# A nanobody against a DUF3783 protein

The target is a DUF3783 domain-containing protein from Eubacteriales, possibly one domain of a longer chain. Its site combines a hydrophobic patch (Phe78, Leu82 and strand residue Val96) with basic Arg86 and Lys94 and a helix bearing Glu116 and Phe120. All structures and effects on binding here are computed, not measured.

Target sequence: MKARIKKTKEMVLCYHKGNEQLLCLLEKLHVPCQIISDSDLEKTISICLQEREGEQTKSQVEIPEPFLLFSGISQKRFDEILNLLRPDFPKLMKAVVTQHNQNWTVVQLYRELCREQKNFGVHQR

Starting nanobody: QVQLQESGGGLVQAGGSLRVSCAASGRTVSDLIVAWFRQAPGKEREFLAAMRWDGGTKYGDSVRGRFTISRDYAKNSVDLQLDGLRPEDTAVYYCAADDDVTVVSSSRFYRYWGQGTQVTVSS

Here is the predicted structure of the unmutated complex.
Amino acid sequence: MKARIKKTKEMVLCYHKGNEQLLCLLEKLHVPCQIISDSDLEKTISICLQEREGEQTKSQVEIPEPFLLFSGISQKRFDEILNLLRPDFPKLMKAVVTQHNQNWTVVQLYRELCREQKNFGVHQR
Amino acid sequence: QVQLQESGGGLVQAGGSLRVSCAASGRTVSDLIVAWFRQAPGKEREFLAAMRWDGGTKYGDSVRGRFTISRDYAKNSVDLQLDGLRPEDTAVYYCAADDDVTVVSSSRFYRYWGQGTQVTVSS
């Protein structure tokens, strides 16, 4: 039996929320980019990464801002992408797909990131 | 450009304490998120603590209650007080910083890194 060489597929999942400047910037990237919409927010991240096409279904959930998910991106490429985003999108919500979160829904991951930021302790007056 | 330099590492007996310091140059620590990580040989880099520019703090679960992060504006540093040290705390301790909105516990989001300081805990 021949050993299988496993190659991680690079992908950026983009929830652009109608931001045309973000869409234009993403077209300049040399990384595969897939648009996710409101109908994808209750899908798992792993399903979003595998799906070629899907049925349009109206979602009951919202994310109020643009959001990027990075899958299979090397650190060098990740740093290059972040440097391109930083001038125009310095506060863009971003996350990395991991073995632990790939089976979460997109909205679950977003909500957990928001929860972590709310729980950040503050000691200044 | 930001430059970070760790100091304060060394050899300590179990149950002892150390204070590691991360001095920043090029920018004030009040304009940065500054975090501490550690890495033992053969292990992945582990998040320890972070301080946001507004003074908010976050701790890794394995060190909560034992380690304390603080800022020293006079030295332009972010320090980590290491109490109740155990042999399994032996590692190189790294300082990292960024001014972007990132996942503070993920090393991938930090652009600026120090060279590390060795902490060794003997039994």
């Amino acid at each position: 039996m021949k050993a299988r060489i496993k190659k991680t597929k690079e992908m950026v999942l983009c929830y652009h929320k109608g931001n045309e400047q973000l869409l234009c910037l993403l077209e300049k990237l040399h990384v595969p980019c897939q648009i996710i919409s409101d109908s994808d927010l209750e899908k798992t991240i792993s399903i979003c990464l595998q799906e070629r096409e899907g049925e349009q279904t109206k979602s009951q959930v919202e994310i109020p801002e643009p959001f990027l998910l990075f899958s299979g991106i090397s650190q060098k490429r990740f740093d290059e992408i972040l440097n391109l985003l930083r001038p125009d999108f310095p506060k863009l919500m971003k996350a990395v797909v991991t073995q632990h979160n790939q089976n979460w829904t997109v909205v679950q991951l977003y909500r957990e990131l928001c929860r972590e930021q709310k729980n950040f302790g503050v000691h200044q007056r | 450009q930001v430059q970070l330099q760790e100091s304060g590492g060394g050899l300590v007996q179990a149950g002892g304490s150390l204070r590691v310091s991360c001095a920043a140059s090029g920018r004030t620590v009040s304009d940065l998120i500054v975090a501490w990580f550690r890495q033992a040989p053969g292990k992945e880099r582990e998040f320890l603590a972070a301080m946001r520019w507004d003074g908010g703090t976050k701790y890794g679960d394995s060190v909560r209650g034992r380690f304390t992060i603080s800022r020293d504006y006079a030295k332009n540093s972010v320090d980590l007080q290491l109490d109740g040290l155990r042999p399994e705390d032996t590692a190189v301790y790294y300082c990292a910083a960024d001014d972007d909105v990132t996942v503070v516990s993920s090393s991938r989001f930090y652009r600026y890194w120090g060279q590390g300081t060795q902490v060794t805990v003997s039994s």

Numbering is sequential along each chain, not by an antibody scheme. Initially, the binder's CDR3 places Arg108 and Phe109 on the hydrophobic patch, while CDR2 meets target Phe120. Each trial mutates the best design so far, called the parent.

## 1. V103H

The V103H variant is predicted to associate with the target more readily than the parent. In CDR3, Val103 only grazes target Lys94, Leu113 and Glu116. Histidine packs against Ala95 and Leu113 and hydrogen-bonds to the Val96 backbone, while binder Thr102 gains a bond to the Lys94 backbone. A flat, polar ring seems to suit this strand, and the mutation is kept.

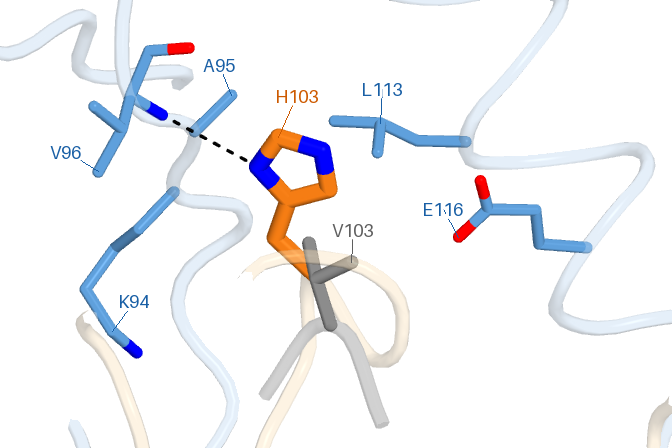
V103H beside target Ala95, Val96 and Leu113, with the old side chain gray, the new one orange and target residues blue. Dashes in these pictures mark polar contacts in a single prediction; only those that persist from model to model count as bonds in the text.

## 2. H103N and F109W

After H103N and F109W, the binder is expected to show a large loss in affinity, and no reliable complex emerges. Asparagine remains polar but lacks histidine's ring. Tryptophan may be too bulky where CDR3's Phe109 nestles against target Phe78, Leu82 and Lys94 to Val96. Either could be responsible, and both are dropped.

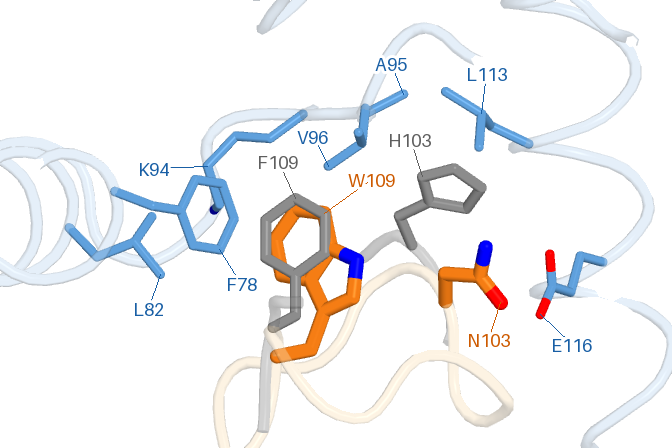
H103N and F109W with target Phe78, Leu82, Val96 and Leu113.

## 3. S106G

Predicted binding after S106G is reduced, with the docking uncertain. Ser106 hardly meets target Val96, so contacts do not explain the result; glycine may make CDR3 too flexible. Serine stays.

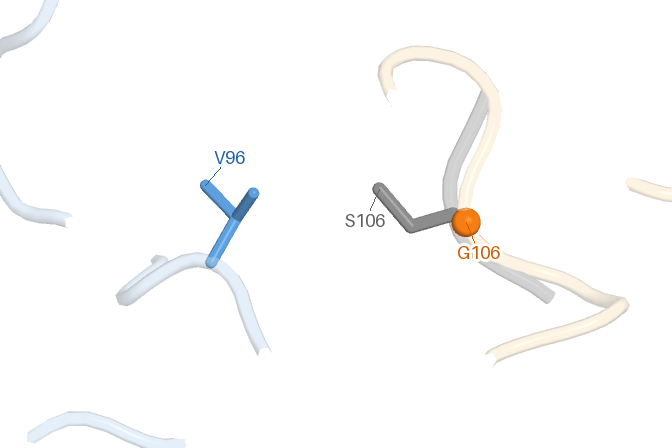
S106G near target Val96.

## 4. D100K

Put simply, D100K makes the binder stick less tightly in the model, without a dependable placement. CDR3's Asp100 only brushes target Pro90, but Arg86 and Lys91 lie nearby and plausibly repel a lysine. The parent is retained.

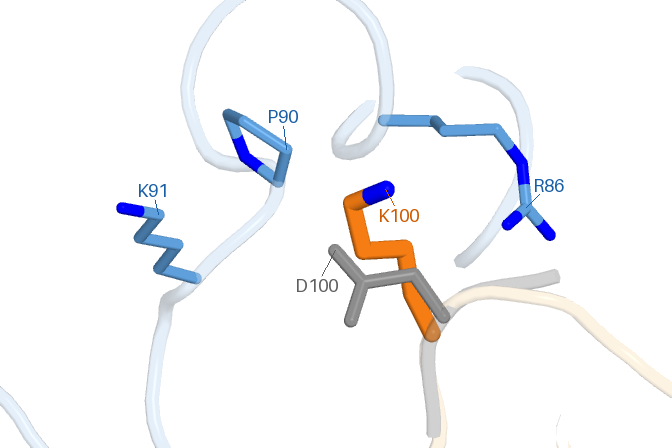
D100K near target Arg86, Pro90 and Lys91.

## 5. H103N and S106M

H103N with S106M weakens predicted binding and leaves the orientation unresolved. The pair removes the ring lying against target Ala95 and Leu113 and puts a long side chain where serine scarcely reaches Val96. Their effects cannot be separated, and neither is kept.

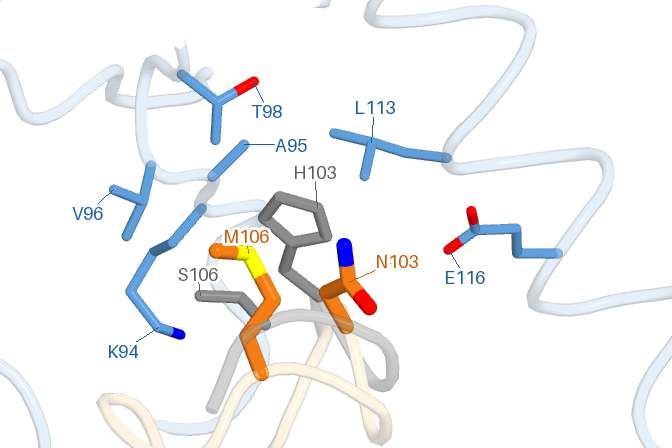
H103N and S106M with target Ala95, Val96 and Leu113.

## 6. R52G and K58R

The variant carrying R52G and K58R, both in CDR2, is computed to associate more readily than the parent. Glycine gives up most of Arg52's contact with target Phe120 and Val122. Arg58 preserves lysine's packing on Glu116 and Phe120 and adds salt bridges to Glu112 and Glu116, as suits its broad guanidinium group. Elsewhere, binder Trp53 reaches target Val122, and binder Asp100 pairs with target Arg86. Both mutations go forward, their separate contributions unknown.

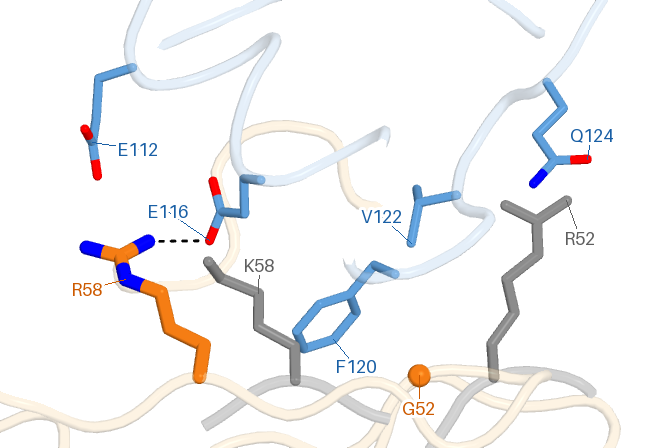
R52G and K58R with target Glu112, Glu116, Phe120 and Val122.

## 7. S105H and R108G

After S105H and R108G, the modelled affinity falls far below the parent's, with no trustworthy complex. In CDR3, Ser105 is marginal to target Glu116, whereas Arg108 hydrogen-bonds to Gln75 and the backbone of Ile73 and Ser74, and packs on Phe78 and Val96. Losing that network is the likelier cause, though histidine may contribute. Both are discarded.

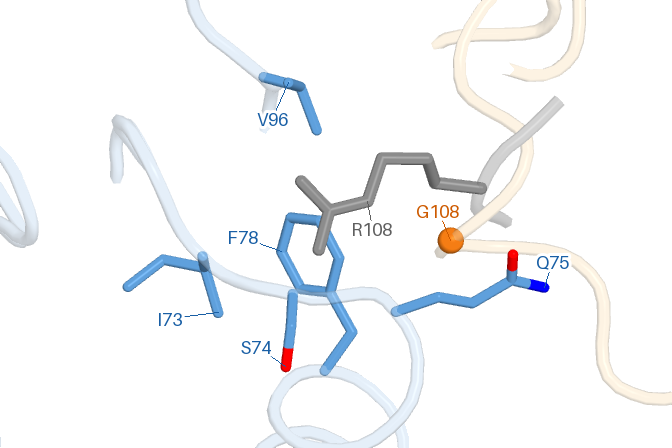
R108G with target Ile73, Ser74, Gln75 and Phe78.

## 8. R108S and R111G

Predicted binding after R108S and R111G is sharply reduced, and the docking is unreliable. Serine is probably too short to span Arg108's partners on the target. Glycine removes CDR3's Arg111, which packs against target Arg86 despite their like charges. Any relief of repulsion evidently fails to compensate, and both arginines stay.

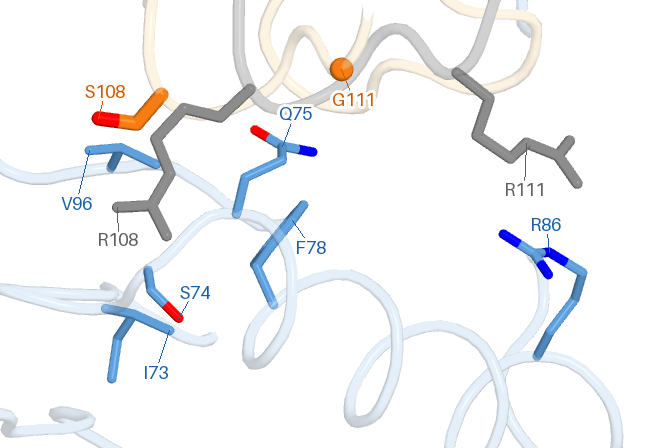
R108S and R111G with target Gln75, Phe78 and Arg86.

## 9. G56D and R111A

Together, G56D and R111A are expected to make the binder stick much less tightly, with no settled placement. CDR2's Gly56 skims target Asn119 and Phe120, where aspartate may lack room, and alanine cannot match Arg111's reach toward target Arg86. The parent stands.

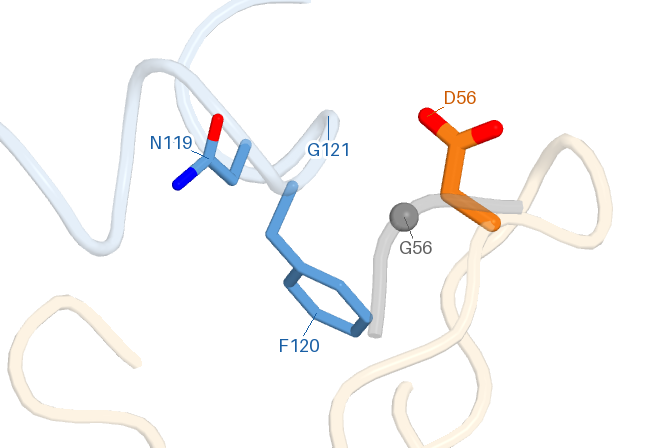
G56D near target Asn119, Phe120 and Gly121.

## 10. G52I and R108M

G52I with R108M greatly weakens computed binding, leaving the complex ill defined. Isoleucine adds a branched side chain where Gly52 just reaches target Phe120. Methionine approaches arginine's length but cannot donate its side-chain hydrogen bonds around target Ile73 to Gln75. This suggests that packing alone is insufficient at 108, although isoleucine clouds the comparison. Neither is adopted.

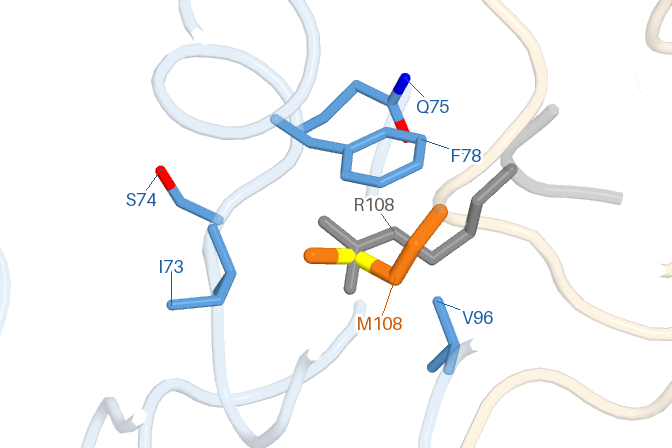
R108M with target Ile73, Ser74, Gln75 and Phe78.

## 11. G56D and R111E

The G56D and R111E variant is predicted to associate far less readily than the parent, without a credible orientation. Glutamate could in principle pair with target Arg86, yet it fares poorly, as alanine did. Both variants share Asp56 beside target Asn119 and Phe120, so the charge preferred at 111 remains open. Both mutations are dropped.

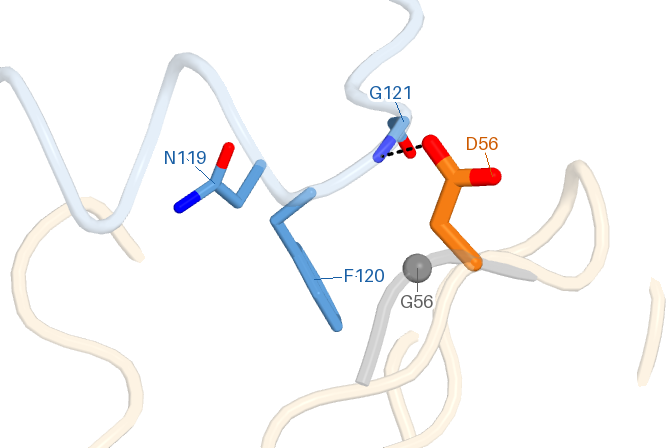
G56D beside target Asn119, Phe120 and Gly121.

## 12. H103L

After H103L, the binder shows a large loss in predicted affinity. Leucine still packs on target Leu113 but loses Ala95 and Val96, including the backbone hydrogen bond. Binder Thr102 also releases target Met93 and Lys94, and binder Phe109 leaves target Leu82. Histidine, which is retained, appears to position the surrounding loop in a way that aliphatic valine and leucine cannot.

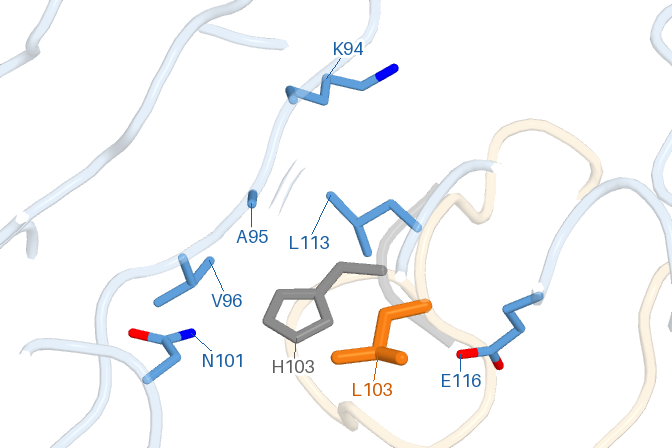
H103L with target Ala95, Val96 and Leu113.

## 13. D100F

Modelled binding after D100F is improved. In this parent, Asp100 forms salt bridges with target Arg86 and Lys94; phenylalanine trades them for packing on Pro90, Lys91 and Val122. Exposed salt bridges often yield little because water competes for them, so covering nonpolar surface may be worth more, provided no positive charge is added as with lysine. Phe100 is carried forward.

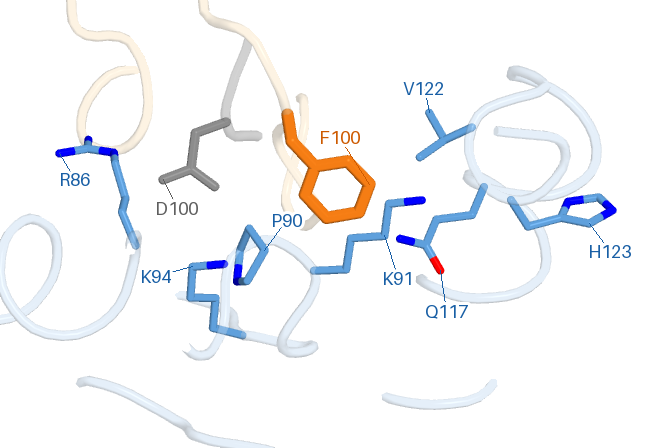
D100F with target Arg86, Pro90, Lys91, Lys94 and Val122.

## 14. W53E and D54E

W53E and D54E together are predicted to make the binder stick more tightly. In CDR2, Trp53 had packed on target Val122 and Arg125, and Asp54 on Gly121, whereas neither glutamate makes a lasting contact. Binder Arg58 also loses its packing on target Glu116, though a salt bridge links them. Meanwhile, the CDR3 backbone gains hydrogen bonds, from Val101 to target Gln117 and from His103 and Val104 to Glu116. Releasing the target's tail may let CDR3 settle against the helix. Both mutations are kept.

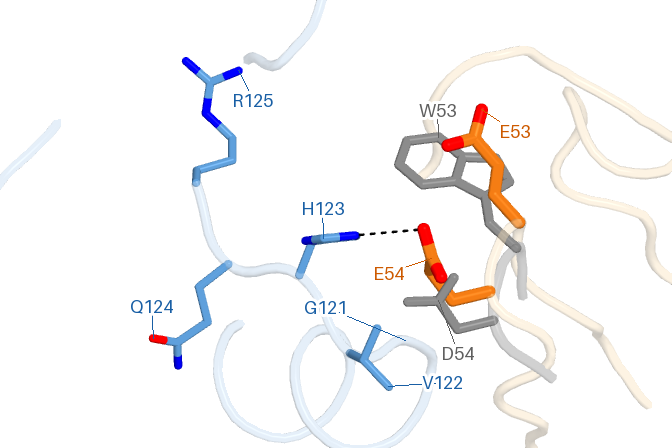
W53E and D54E near target Gly121, Val122 and Arg125.

## 15. F100L and F109W

F100L with F109W severely weakens predicted binding, and no convincing complex forms. Leucine replaces a ring now lying on target Lys91 and Gln117. Tryptophan enlarges one surrounded by target Phe70, Phe78, Leu82 and Lys94 to Val96. Both Trp109 variants fare very poorly, hinting at crowding, but neither isolates it. The parent is retained.

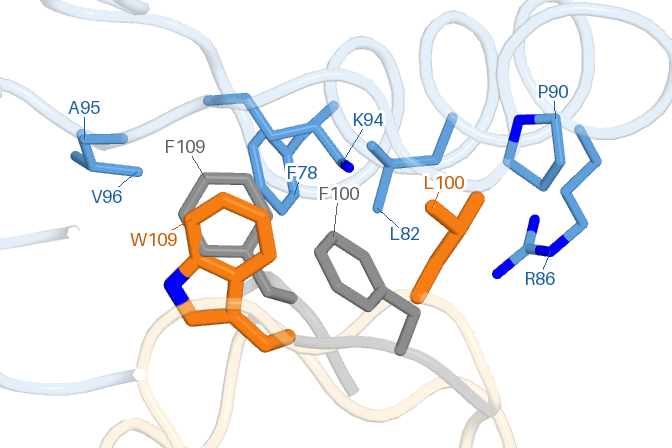
F100L and F109W with target Phe78, Leu82, Pro90 and Val96.

## The resulting design

The best design comes from trial 14 and carries R52G, W53E, D54E, K58R, D100F and V103H. It is predicted to bind far better than the starting nanobody, through a confidently modelled interface.

Final nanobody: QVQLQESGGGLVQAGGSLRVSCAASGRTVSDLIVAWFRQAPGKEREFLAAMGEEGGTRYGDSVRGRFTISRDYAKNSVDLQLDGLRPEDTAVYYCAADDFVTHVSSSRFYRYWGQGTQVTVSS

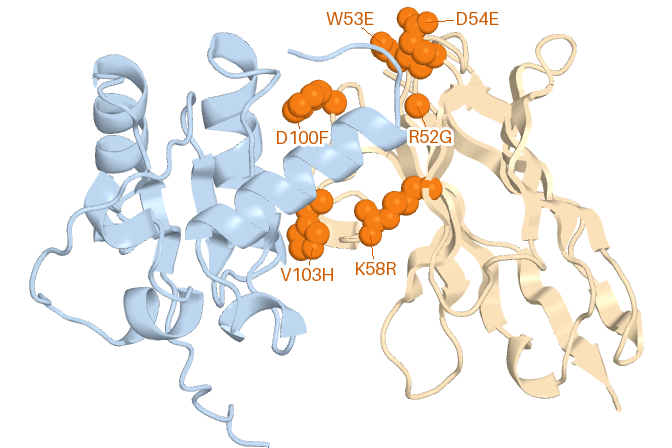
The final complex, with the target pale blue, the binder pale orange and side chains that differ from the start as orange spheres.

## What this target wants

The predictions favor an interface carried by CDR3. The clearest preferences, each tested alone, are histidine at 103, hydrogen-bonding to the target's Val96 backbone, and phenylalanine at 100, against target Lys91 and Gln117. Contacts and paired mutations also support Phe109 in the hydrophobic patch and Arg108 as a long hydrogen-bond donor to target Ile73 to Gln75. Binder residues 101 to 104 link the target's strand to Glu116 and Gln117 on its helix.

Outside CDR3, the favored design pairs Arg58 with target Glu116 and covers Phe120 with binder Ile33, Ala50 and Arg58, alongside CDR3's Val104. A grip on the target's tail from positions 53 and 54 appears dispensable.

The predictions disfavor aliphatic residues at 103, lysine at 100 and glycine at 106. Tryptophan at 109, aspartate at 56, asparagine at 103 and replacement of Arg108 or Arg111 also warrant caution, although each was tested only alongside another mutation.